Side-chain substitutions in an antibody Fv designed against a staphylococcal N-acetyltransferase

Target, an N-acetyltransferase from Staphylococcus: MAEIKHGHNKFYVGDSEENPDAEMTYVPTGKDKIIIDHTGVDESLRGQGIAKQLVEAGVNYARENDIKILATCPFAKQVLEETPEYHDVLLKG

Starting Fv, with each chain numbered sequentially: VH: QVQLQQSGAELVRPGTSVKVSCKASGYTFTSHLMQWIKQRPGQGLEWIGVIVPKYDVEDYNANFKGKATLTADKSSSIVYMQLSSLTSDDSAVYFCARNANTGDPYLDYWGQGTTLTVSS VL: DVVMTQTPLSLPVSLGDQASISCSSSQSLLKNNIHLSHHWYLQKPGQSPKLLIYKESNRFSGVPDRFSGSGSGTYFTLKISRVEAEDLGVYFCSQTLGTVPTFGGGTKLEIK

Folding the sequences together gives this model.
């Protein structure tokens, strides 16, 4: 299982926040929104499940802080829309 | 040189609306969020709201929901704030100010301010 | 909401004095034990606020080295080693721990 860390406006995997092996970045927008705008997983990782784990970390963060997620990253958008358990934090725009 | 140039002072009657502009230059407009701040005479700074020009997404202080409307015109690099149903409590100086970067909400450059006077 | 409280509200000085302005927060502004969420602005008479110190202790471009910032997670200090006339105005502290900037009530630095 990859260890997912919470960095500055991102969740990431790896020893370096600046050069992570995988990451999902977001833009804080006011009091109660974030925009997930990028998801990337290094080719050398198998990639299976890591990107979904990053999205899940974002969902848990949003729940803990009473915020909603708008996704412009295609992968994160698809995962959020296809996963009914996440719809409590999804901002339909 | 980063510059935020706001539209000029407004003197208006209660019950009307006004639209304040903030033209950005000297940087990539869509790379930074834009905040709006209210300052009444001799008072502190009150957050109105934020707009994310890249995604055309905004959020507001609860005190300004229904009062303020933020829009952005990416082709001209202008952010607008419309204030509706004006009362004397809306008399203030209004500033646009940008985030230092996309993810950091400290404000590195500010417009010169737009003074709004609502008088009957 | 994080409440920022500034003291004093007014600070009369003579030119050349050292000045110290304090700001406290209702909760810690440390983010992963990093001092990234506290900032200072100066509003000179008739002007808009301008960024002075960001991320607790970093001087913004063009800010003289007589300005310094420090803090302890909930208590923050701006020091001016030798006040000059151009330093007069209202100083605002600000927090950005949340996604919304909030500001202290301001400290007016003025001539005694």
């Amino acid at each position: 299982m990859a260890e997912i860390k919470h960095g500055h406006n991102k969740f990431y995997v790896g020893d370096s926040e600046e050069n992570p092996d995988a990451e999902m970045t977001y833009v804080p927008t006011g009091k109660d929104k974030i925009i997930i705008d990028h998801t990337g997983v290094d080719e050398s990782l198998r990639g299976q499940g890591i990107a979904k784990q990053l999205v899940e970390a974002g969902v848990n963060y949003a729940r803990e802080n009473d915020i909603k997620i708008l996704a412009t990253c295609p992968f994160a958008k698809q995962v959020l829309e296809e996963t009914p358990e996440y719809h409590d934090v999804l901002l339909k725009g | 040189q980063v510059q935020l140039q706001q539209s000029g002072a407004e003197l208006v009657r209660p019950g009307t609306s006004v639209k304040v502009s903030c033209k950005a230059s000297g940087y990539t407009f869509t790379s930074h969020l834009m905040q709006w701040i209210k300052q009444r005479p001799g008072q502190g700074l009150e957050w109105i709201g934020v707009i994310v020009p890249k995604y055309d997404v905004e959020d507001y202080n609860a005190n300004f929901k229904g009062k303020a409307t933020l829009t952005a015109d990416k082709s001209s690099s202008i952010v607008y704030m419309q204030l509706s149903s004006l009362t004397s409590d809306d008399s203030a100086v209004y500033f646009c100010a940008r985030n230092a970067n996309t993810g950091d909400p400290y404000l590195d450059y500010w417009g010169q301010g737009t003074t709004l006077t609502v008088s009957s | 909401d994080v409440v920022m409280t500034q003291t004093p509200l007014s600070l009369p000085v003579s030119l050349g004095d050292q000045a110290s302005i304090s700001c406290s927060s209702s909760q810690s502004l440390l983010k992963n034990n990093i001092h990234l969420s506290h900032h200072w602005y100066l509003q000179k008479p008739g002007q808009s606020p301008k960024l002075l110190i960001y991320k607790e202790s970093n001087r913004f471009s063009g800010v003289p080295d007589r300005f310094s910032g420090s803090g302890s997670g909930t208590y923050f200090t701006l020091k001016i080693s030798r006040v000059e006339a151009e330093d007069l105005g209202v100083y605002f502290c600000s927090q950005t721990l949340g996604t919304v900037p909030t500001f202290g009530g301001g400290t007016k630095l003025e001539i005694k």

All structures and outcomes described here were computed, and none was measured in an assay.

1. Relative to the starting sequence, heavy A100G and T102L with light G98M and T99S made the Fv a better predicted binder. In CDR-L3, light Gly98 had made no steady contact, whereas methionine lay against target Pro28, Lys31 and Ile67, probably adding buried nonpolar surface. Light Ser99 kept threonine's hydrogen bond to the target Gly30 backbone and added one to that of Pro28. In CDR-H3, heavy 102 still met target Val27, and heavy 100 remained out of contact. The variant became the parent sequence.

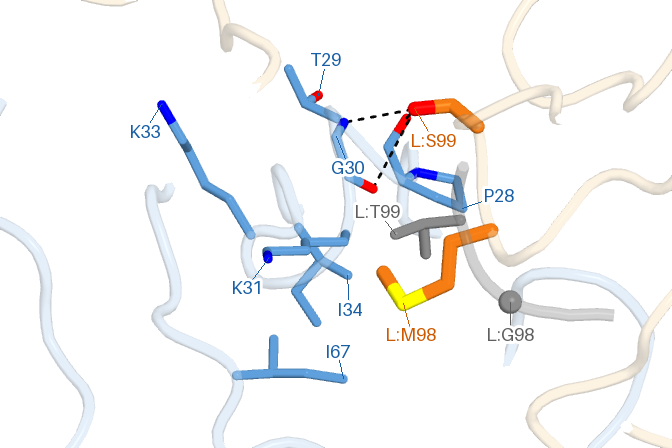
Light T99S and G98M near target Pro28, Gly30, Lys31 and Ile67, with old side chains gray, new ones orange and target residues blue. Each close-up shows one of several predicted models, with close polar atoms joined by dashes; the text counts only contacts that most of the models share.

2. With heavy Y55F and D104P and light N33T and S99A in place, the Fv was predicted to bind much worse. No reliable complex emerged, so any explanation rested on the parent's contacts. Phenylalanine lacked the hydroxyl of heavy Tyr55 (CDR-H2), which had hydrogen-bonded to target Asp37, and alanine lacked that of light Ser99. Light Asn33 had also bonded to target His6. Losing several polar anchors together may have been responsible.

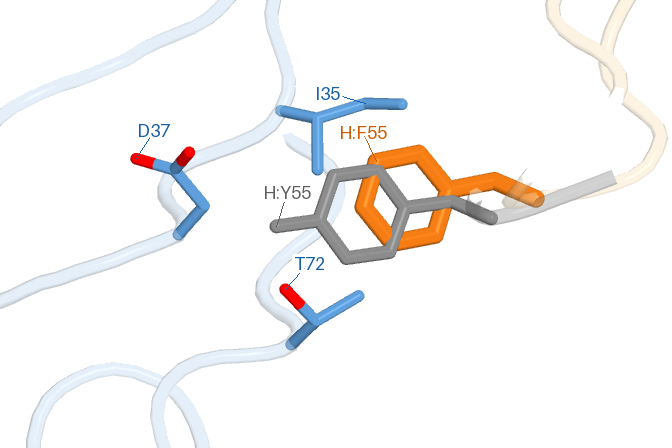
Heavy Y55F beside target Ile35, Asp37 and Thr72.

3. The variant carrying heavy G103V and light N32E had a looser predicted grip than the parent sequence. Heavy Val103 kept glycine's backbone hydrogen bond to target Asn9, added one to His8 and rested against Asn9. In CDR-L1, however, light Glu32 lost asparagine's contacts with target Tyr61 and Glu64, possibly through repulsion between the two glutamates.

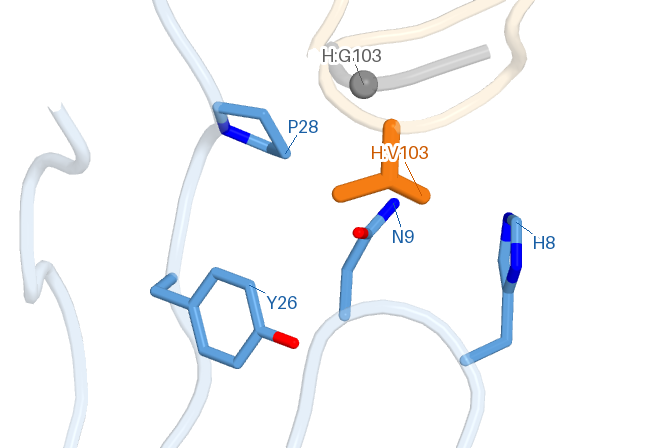
Heavy G103V near target His8, Asn9, Tyr26 and Pro28.

4. Against the same parent, heavy Y55H with light L97F, S99N and V100I gave a poorer predicted binder. Heavy His55 preserved tyrosine's contacts and added a hydrogen bond to target Thr72. Light Phe97 reached target Lys31, and light Ile100 touched Gly30 and Lys31 as valine had. Light Asn99 lost serine's bond to target Gly30, and heavy Val50 left target Thr29. With gains offsetting losses, the contacts did not clearly explain the result.

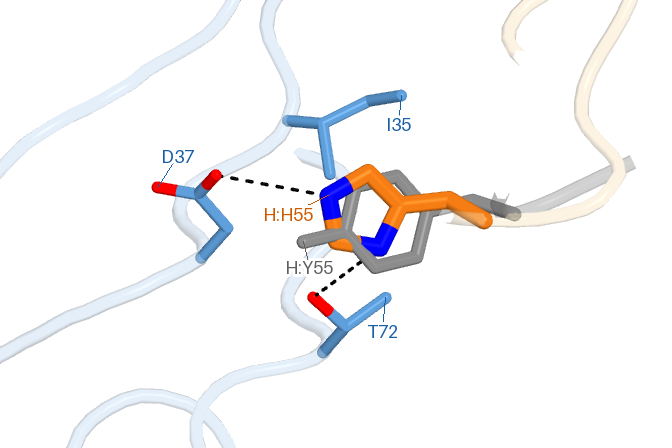
Heavy Y55H beside target Ile35, Asp37 and Thr72.

5. With heavy V52S and Y55K and light N33S and V100L, modelled binding was far weaker, and the Fv shifted on the target. Heavy Ser52 gave up valine's contacts with target Thr29 and Ile35. Heavy Lys55 met only target Thr72 and formed no salt bridge with Asp37. Light Ser33 lost target His6, while light Leu100 kept Gly30 but lost Lys31. Heavy Val57 also left target Ile35, suggesting that this strand residue needed nonpolar cover from CDR-H2.

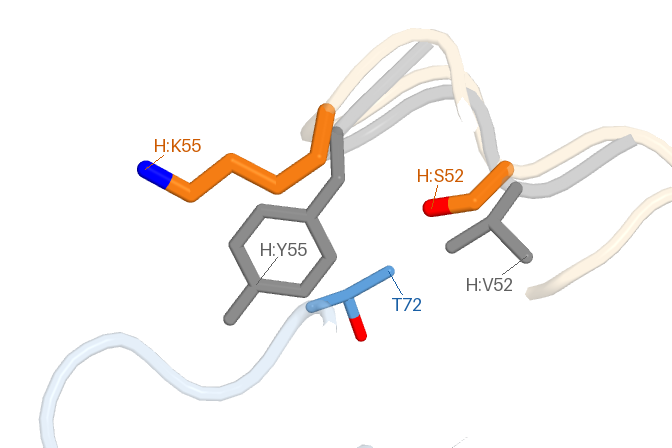
Heavy Y55K and V52S near target Thr72, with the parent laid onto the variant's pose.

6. The grip of the light N32D and I34K variant was computed to be much looser. Light Asn32 had touched target Tyr61 and Glu64, and light Ile34 had touched Tyr61 and Asn65. Neither charged replacement made steady contact. Charges were probably ill suited to this patch around the helical Tyr61, since they are costly to strip of water without a partner.

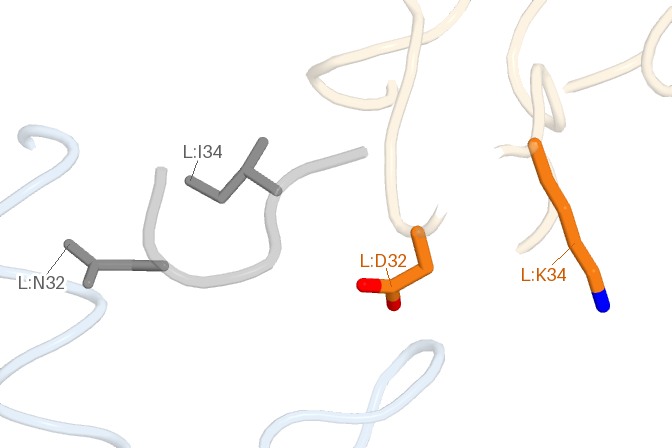
Light N32D and I34K, with the parent laid onto the variant's pose and no target residue near enough to draw.

7. Relative to the parent sequence, heavy D59L and G103T with light N32F and V100I made a far poorer predicted binder. The variant had no dependable pose. Heavy Asp59 had sat against target Gly30, near Asp32, so leucine removed a possible charge repulsion, but it also put a nonpolar group beside a charged loop. Light Phe32 brought extra bulk where asparagine had met target Tyr61. No single cause could be identified.

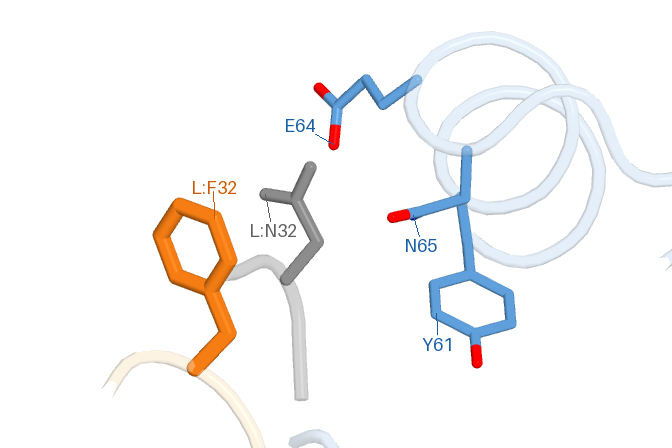
Light N32F near target Tyr61, Glu64 and Asn65, with the variant laid onto the parent's pose.

8. With heavy L102Y and G103E in place, the Fv was expected to bind worse. Heavy Tyr102 still met target Val27, and heavy Glu103 kept the backbone bond to target Asn9, so the larger side chains gained no partners. The pose moved, separating light Asn33 from target His6 and light Ile34 from target Tyr61. A carboxylate in the vicinity of target Asp37 may have been unfavorable.

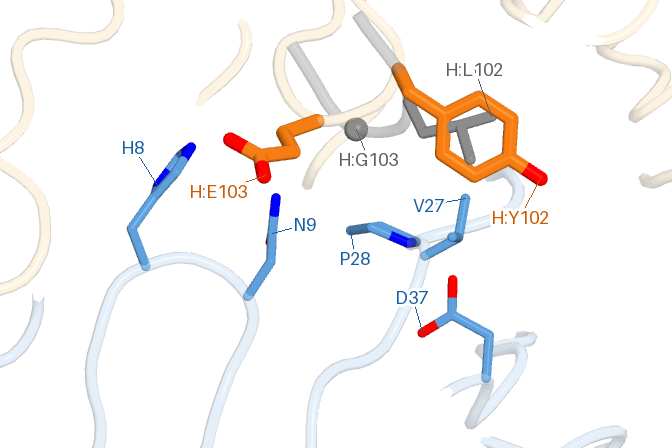
Heavy G103E and L102Y near target Asn9, Val27 and Asp37.

9. The variant with heavy V52G, Y55K, D59Q and L102F had a much looser modelled grip. It could not be placed on the target with confidence. Glycine removed the side chain that had covered target Thr29 and Ile35, and lysine replaced the ring lying across Ile35, Asp37 and Thr72. These seemed likely costs, although the changes beside target Gly30 and Val27 could also have contributed.

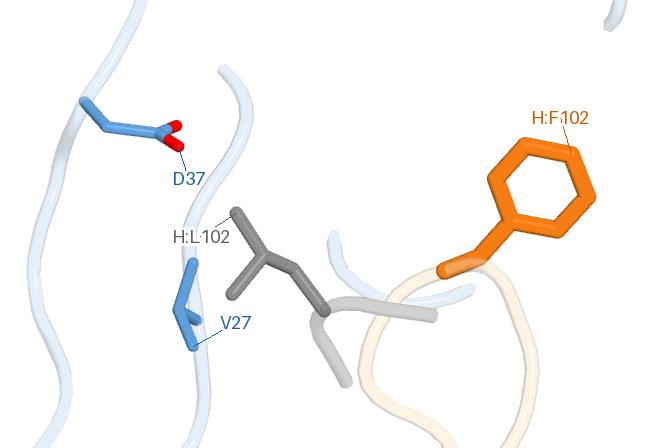
Heavy L102F near target Val27 and Asp37, with the variant laid onto the parent's pose.

10. Heavy N101S, G103Y and D104S with light H38Y produced a better predicted binder than the parent sequence. Heavy Tyr103 kept glycine's backbone bond to target Asn9, spread against Asn9 and the Thr25–Val27 strand, and hydrogen-bonded to Asp37. A broad ring tipped with a hydroxyl appeared to suit this site in a way that valine, threonine and glutamate had not. The other new residues made no steady contact, though indirect effects remained possible. This variant became the parent sequence.

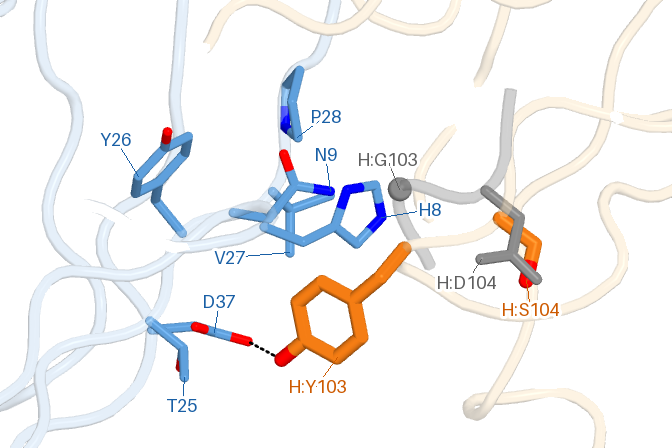
Heavy G103Y and D104S near target Asn9, Thr25, Tyr26, Val27 and Asp37.

11. With heavy L102I and light I34G, the Fv was predicted to bind far worse than its new parent. Heavy Ile102 met target Val27 as leucine had. Light Ile34 had only grazed target Tyr61, glycine made no steady contact, and light Met98 lost target Lys31. These small differences hardly explained so large a decline, which may have reflected altered loop shape or flexibility.

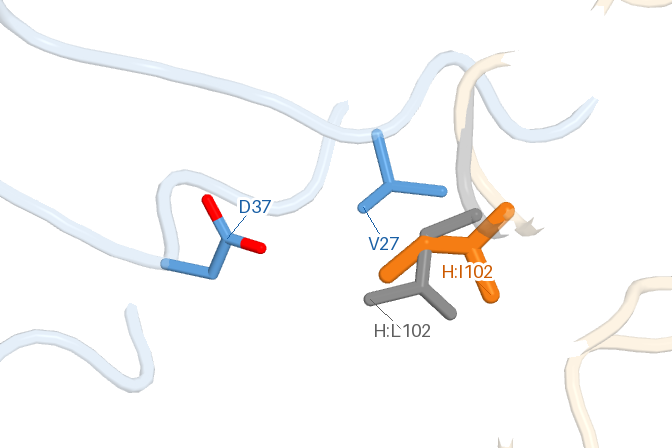
Heavy L102I near target Val27 and Asp37.

12. The heavy Y106E and light L97Y variant had a tighter computed grip. Light Tyr97 lay against target Lys31, which leucine had not reached; aromatic rings can accommodate the long aliphatic stem of lysine. Phenylalanine had made that contact in variant 4 without an overall gain, so it was perhaps only part of the reason. Heavy 106 was out of contact before and after. Light His35 newly touched and hydrogen-bonded to target Tyr26, while heavy Tyr103 lost its backbone bond to target Asn9. The variant became the parent sequence.

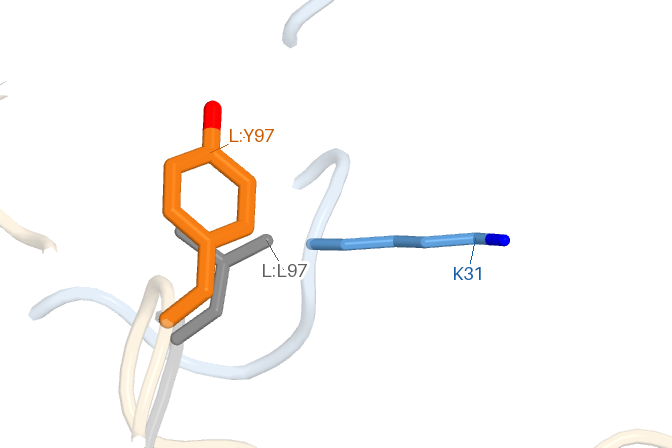
Light L97Y beside target Lys31.

13. Relative to this parent, heavy Y55H with light I34T, H35Y and Y97D made a poorer predicted binder. Heavy His55 lost target Asp37. Light Thr34 lost isoleucine's hold on target His6 and His8, and light Tyr35 touched His8 without histidine's hydrogen bonds to the His8 backbone and Tyr26. Light Asp97 made no steady contact with target Lys31 despite its opposite charge. The decline was probably shared among these losses.

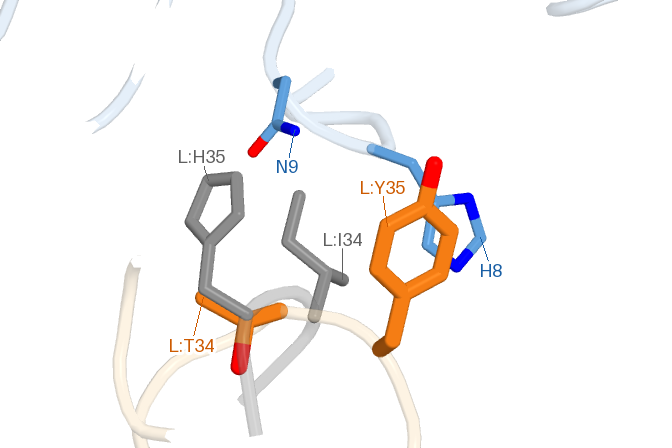
Light H35Y and I34T near target His8 and Asn9, with the parent laid onto the variant's pose.

14. With heavy V52N and E58Q in place, predicted binding was weaker. Heavy Gln58 preserved the hydrogen bond to target Lys33, as expected of a bond made through the binder's backbone. Heavy Asn52 kept target Ile35 but lost Thr29, and nearby heavy Tyr55 lost its bond to target Asp37. The polar amide at heavy 52 therefore seemed the likelier cause.

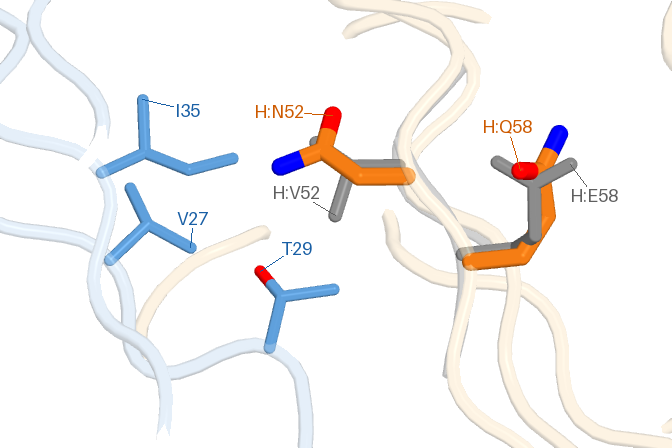
Heavy V52N and E58Q near target Val27, Thr29 and Ile35.

15. The grip of the heavy V52I, E58D, L102I and Y103P variant was predicted to be far looser. Heavy Pro103 merely brushed target Asn9, surrendering tyrosine's contacts with Tyr26, Val27 and Asp37. Heavy Ile52 kept target Thr29 but lost Ile35, suggesting that shape mattered there as well as hydrophobicity. Heavy Asp58 retained the backbone bond to target Lys33, and heavy Ile102 met target Val27.

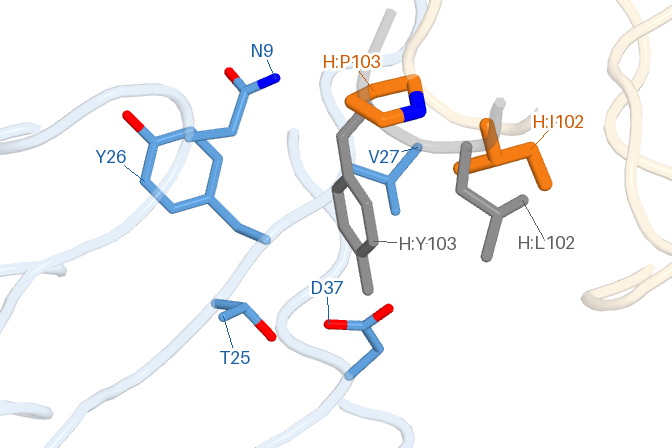
Heavy Y103P and L102I near target Asn9, Tyr26, Val27 and Asp37.

16. Compared with the parent sequence, heavy L33I, D59M and L102F with light I34L gave a much poorer modelled binder. Heavy Met59 touched target Thr29 and Lys33 but could not replace aspartate's salt bridge to Lys33. Light Leu34 stayed against target His6 and His8 yet lost the backbone bond to His8. Heavy Ile33 in CDR-H1 remained marginal, and heavy Phe102 met target Val27. Nonpolar contact apparently did not make up for the lost polar pairings.

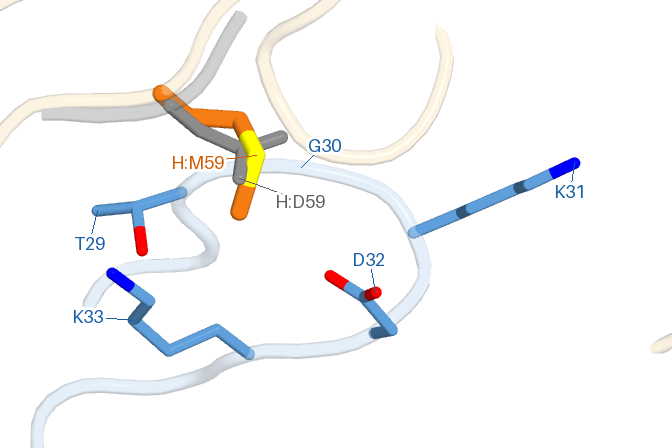
Heavy D59M near target Thr29, Gly30, Asp32 and Lys33.

17. With heavy Y103G and light M98G restoring two starting glycines, the Fv was expected to bind far worse. Heavy Gly103 offered only a backbone bond to target Asn9, and light Gly98 scarcely reached target Pro28. Light His35 also lost target Tyr26, and light Tyr97 lost target Lys31. The result showed the joint importance of the tyrosine and methionine without separating their contributions.

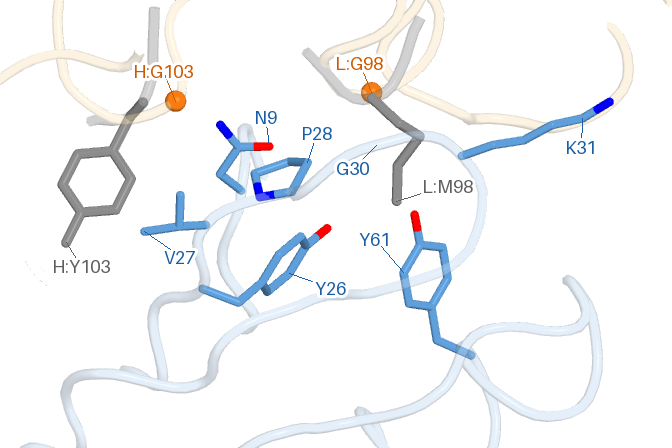
Heavy Y103G and light M98G near target Asn9, Tyr26, Val27, Pro28 and Lys31.

Variant 12 was the best design, predicted to bind far better than the starting Fv and with a confidently modelled interface. It carried heavy A100G, N101S, T102L, G103Y, D104S and Y106E, and light H38Y, L97Y, G98M and T99S.

Final sequence: VH: QVQLQQSGAELVRPGTSVKVSCKASGYTFTSHLMQWIKQRPGQGLEWIGVIVPKYDVEDYNANFKGKATLTADKSSSIVYMQLSSLTSDDSAVYFCARNGSLYSPELDYWGQGTTLTVSS VL: DVVMTQTPLSLPVSLGDQASISCSSSQSLLKNNIHLSYHWYLQKPGQSPKLLIYKESNRFSGVPDRFSGSGSGTYFTLKISRVEAEDLGVYFCSQTYMSVPTFGGGTKLEIK

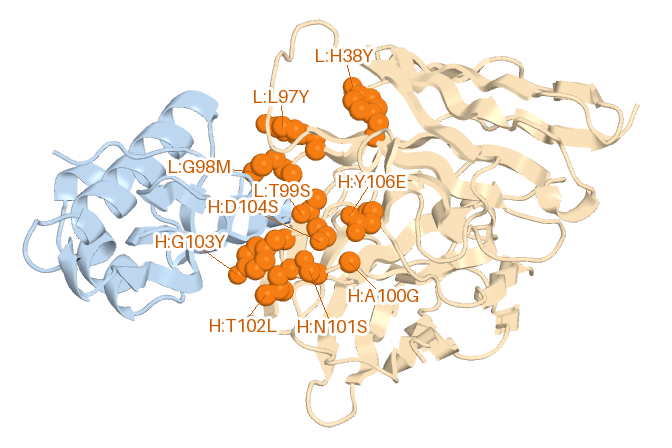
The final complex, with the target pale blue, the binder pale orange and side chains that differ from the start as orange spheres.

The predictions favored broad coverage of the target's Thr25–Gly30 and Lys33–Asp37 strands and the neighboring loops, although substitutions were always tested in groups and individual preferences were inferred. On the heavy chain, they favored tyrosines at 55 and 103, each supplying a ring for packing and a hydroxyl for target Asp37. They also favored compact valines at heavy 52 and 57 over target Ile35, and aspartate at heavy 59 opposite target Lys33.

On the light chain, they favored a long nonpolar Met98 across target Pro28, Lys31 and Ile67, an aromatic Tyr97 against Lys31, and small residues, Ser99 and Val100, at Pro28 and Gly30. Light Ile34 and His35 held the target's His6–His8 loop and Tyr26.

The predictions disfavored variants with acidic residues at light 32, charges introduced without a partner, a shrunken or polar heavy 52, or glycine in place of the large contacting side chains. Even conservative exchanges at heavy 52, heavy 102 and light 34 appeared only in variants predicted to bind worse, suggesting that side-chain shape counted alongside chemical class.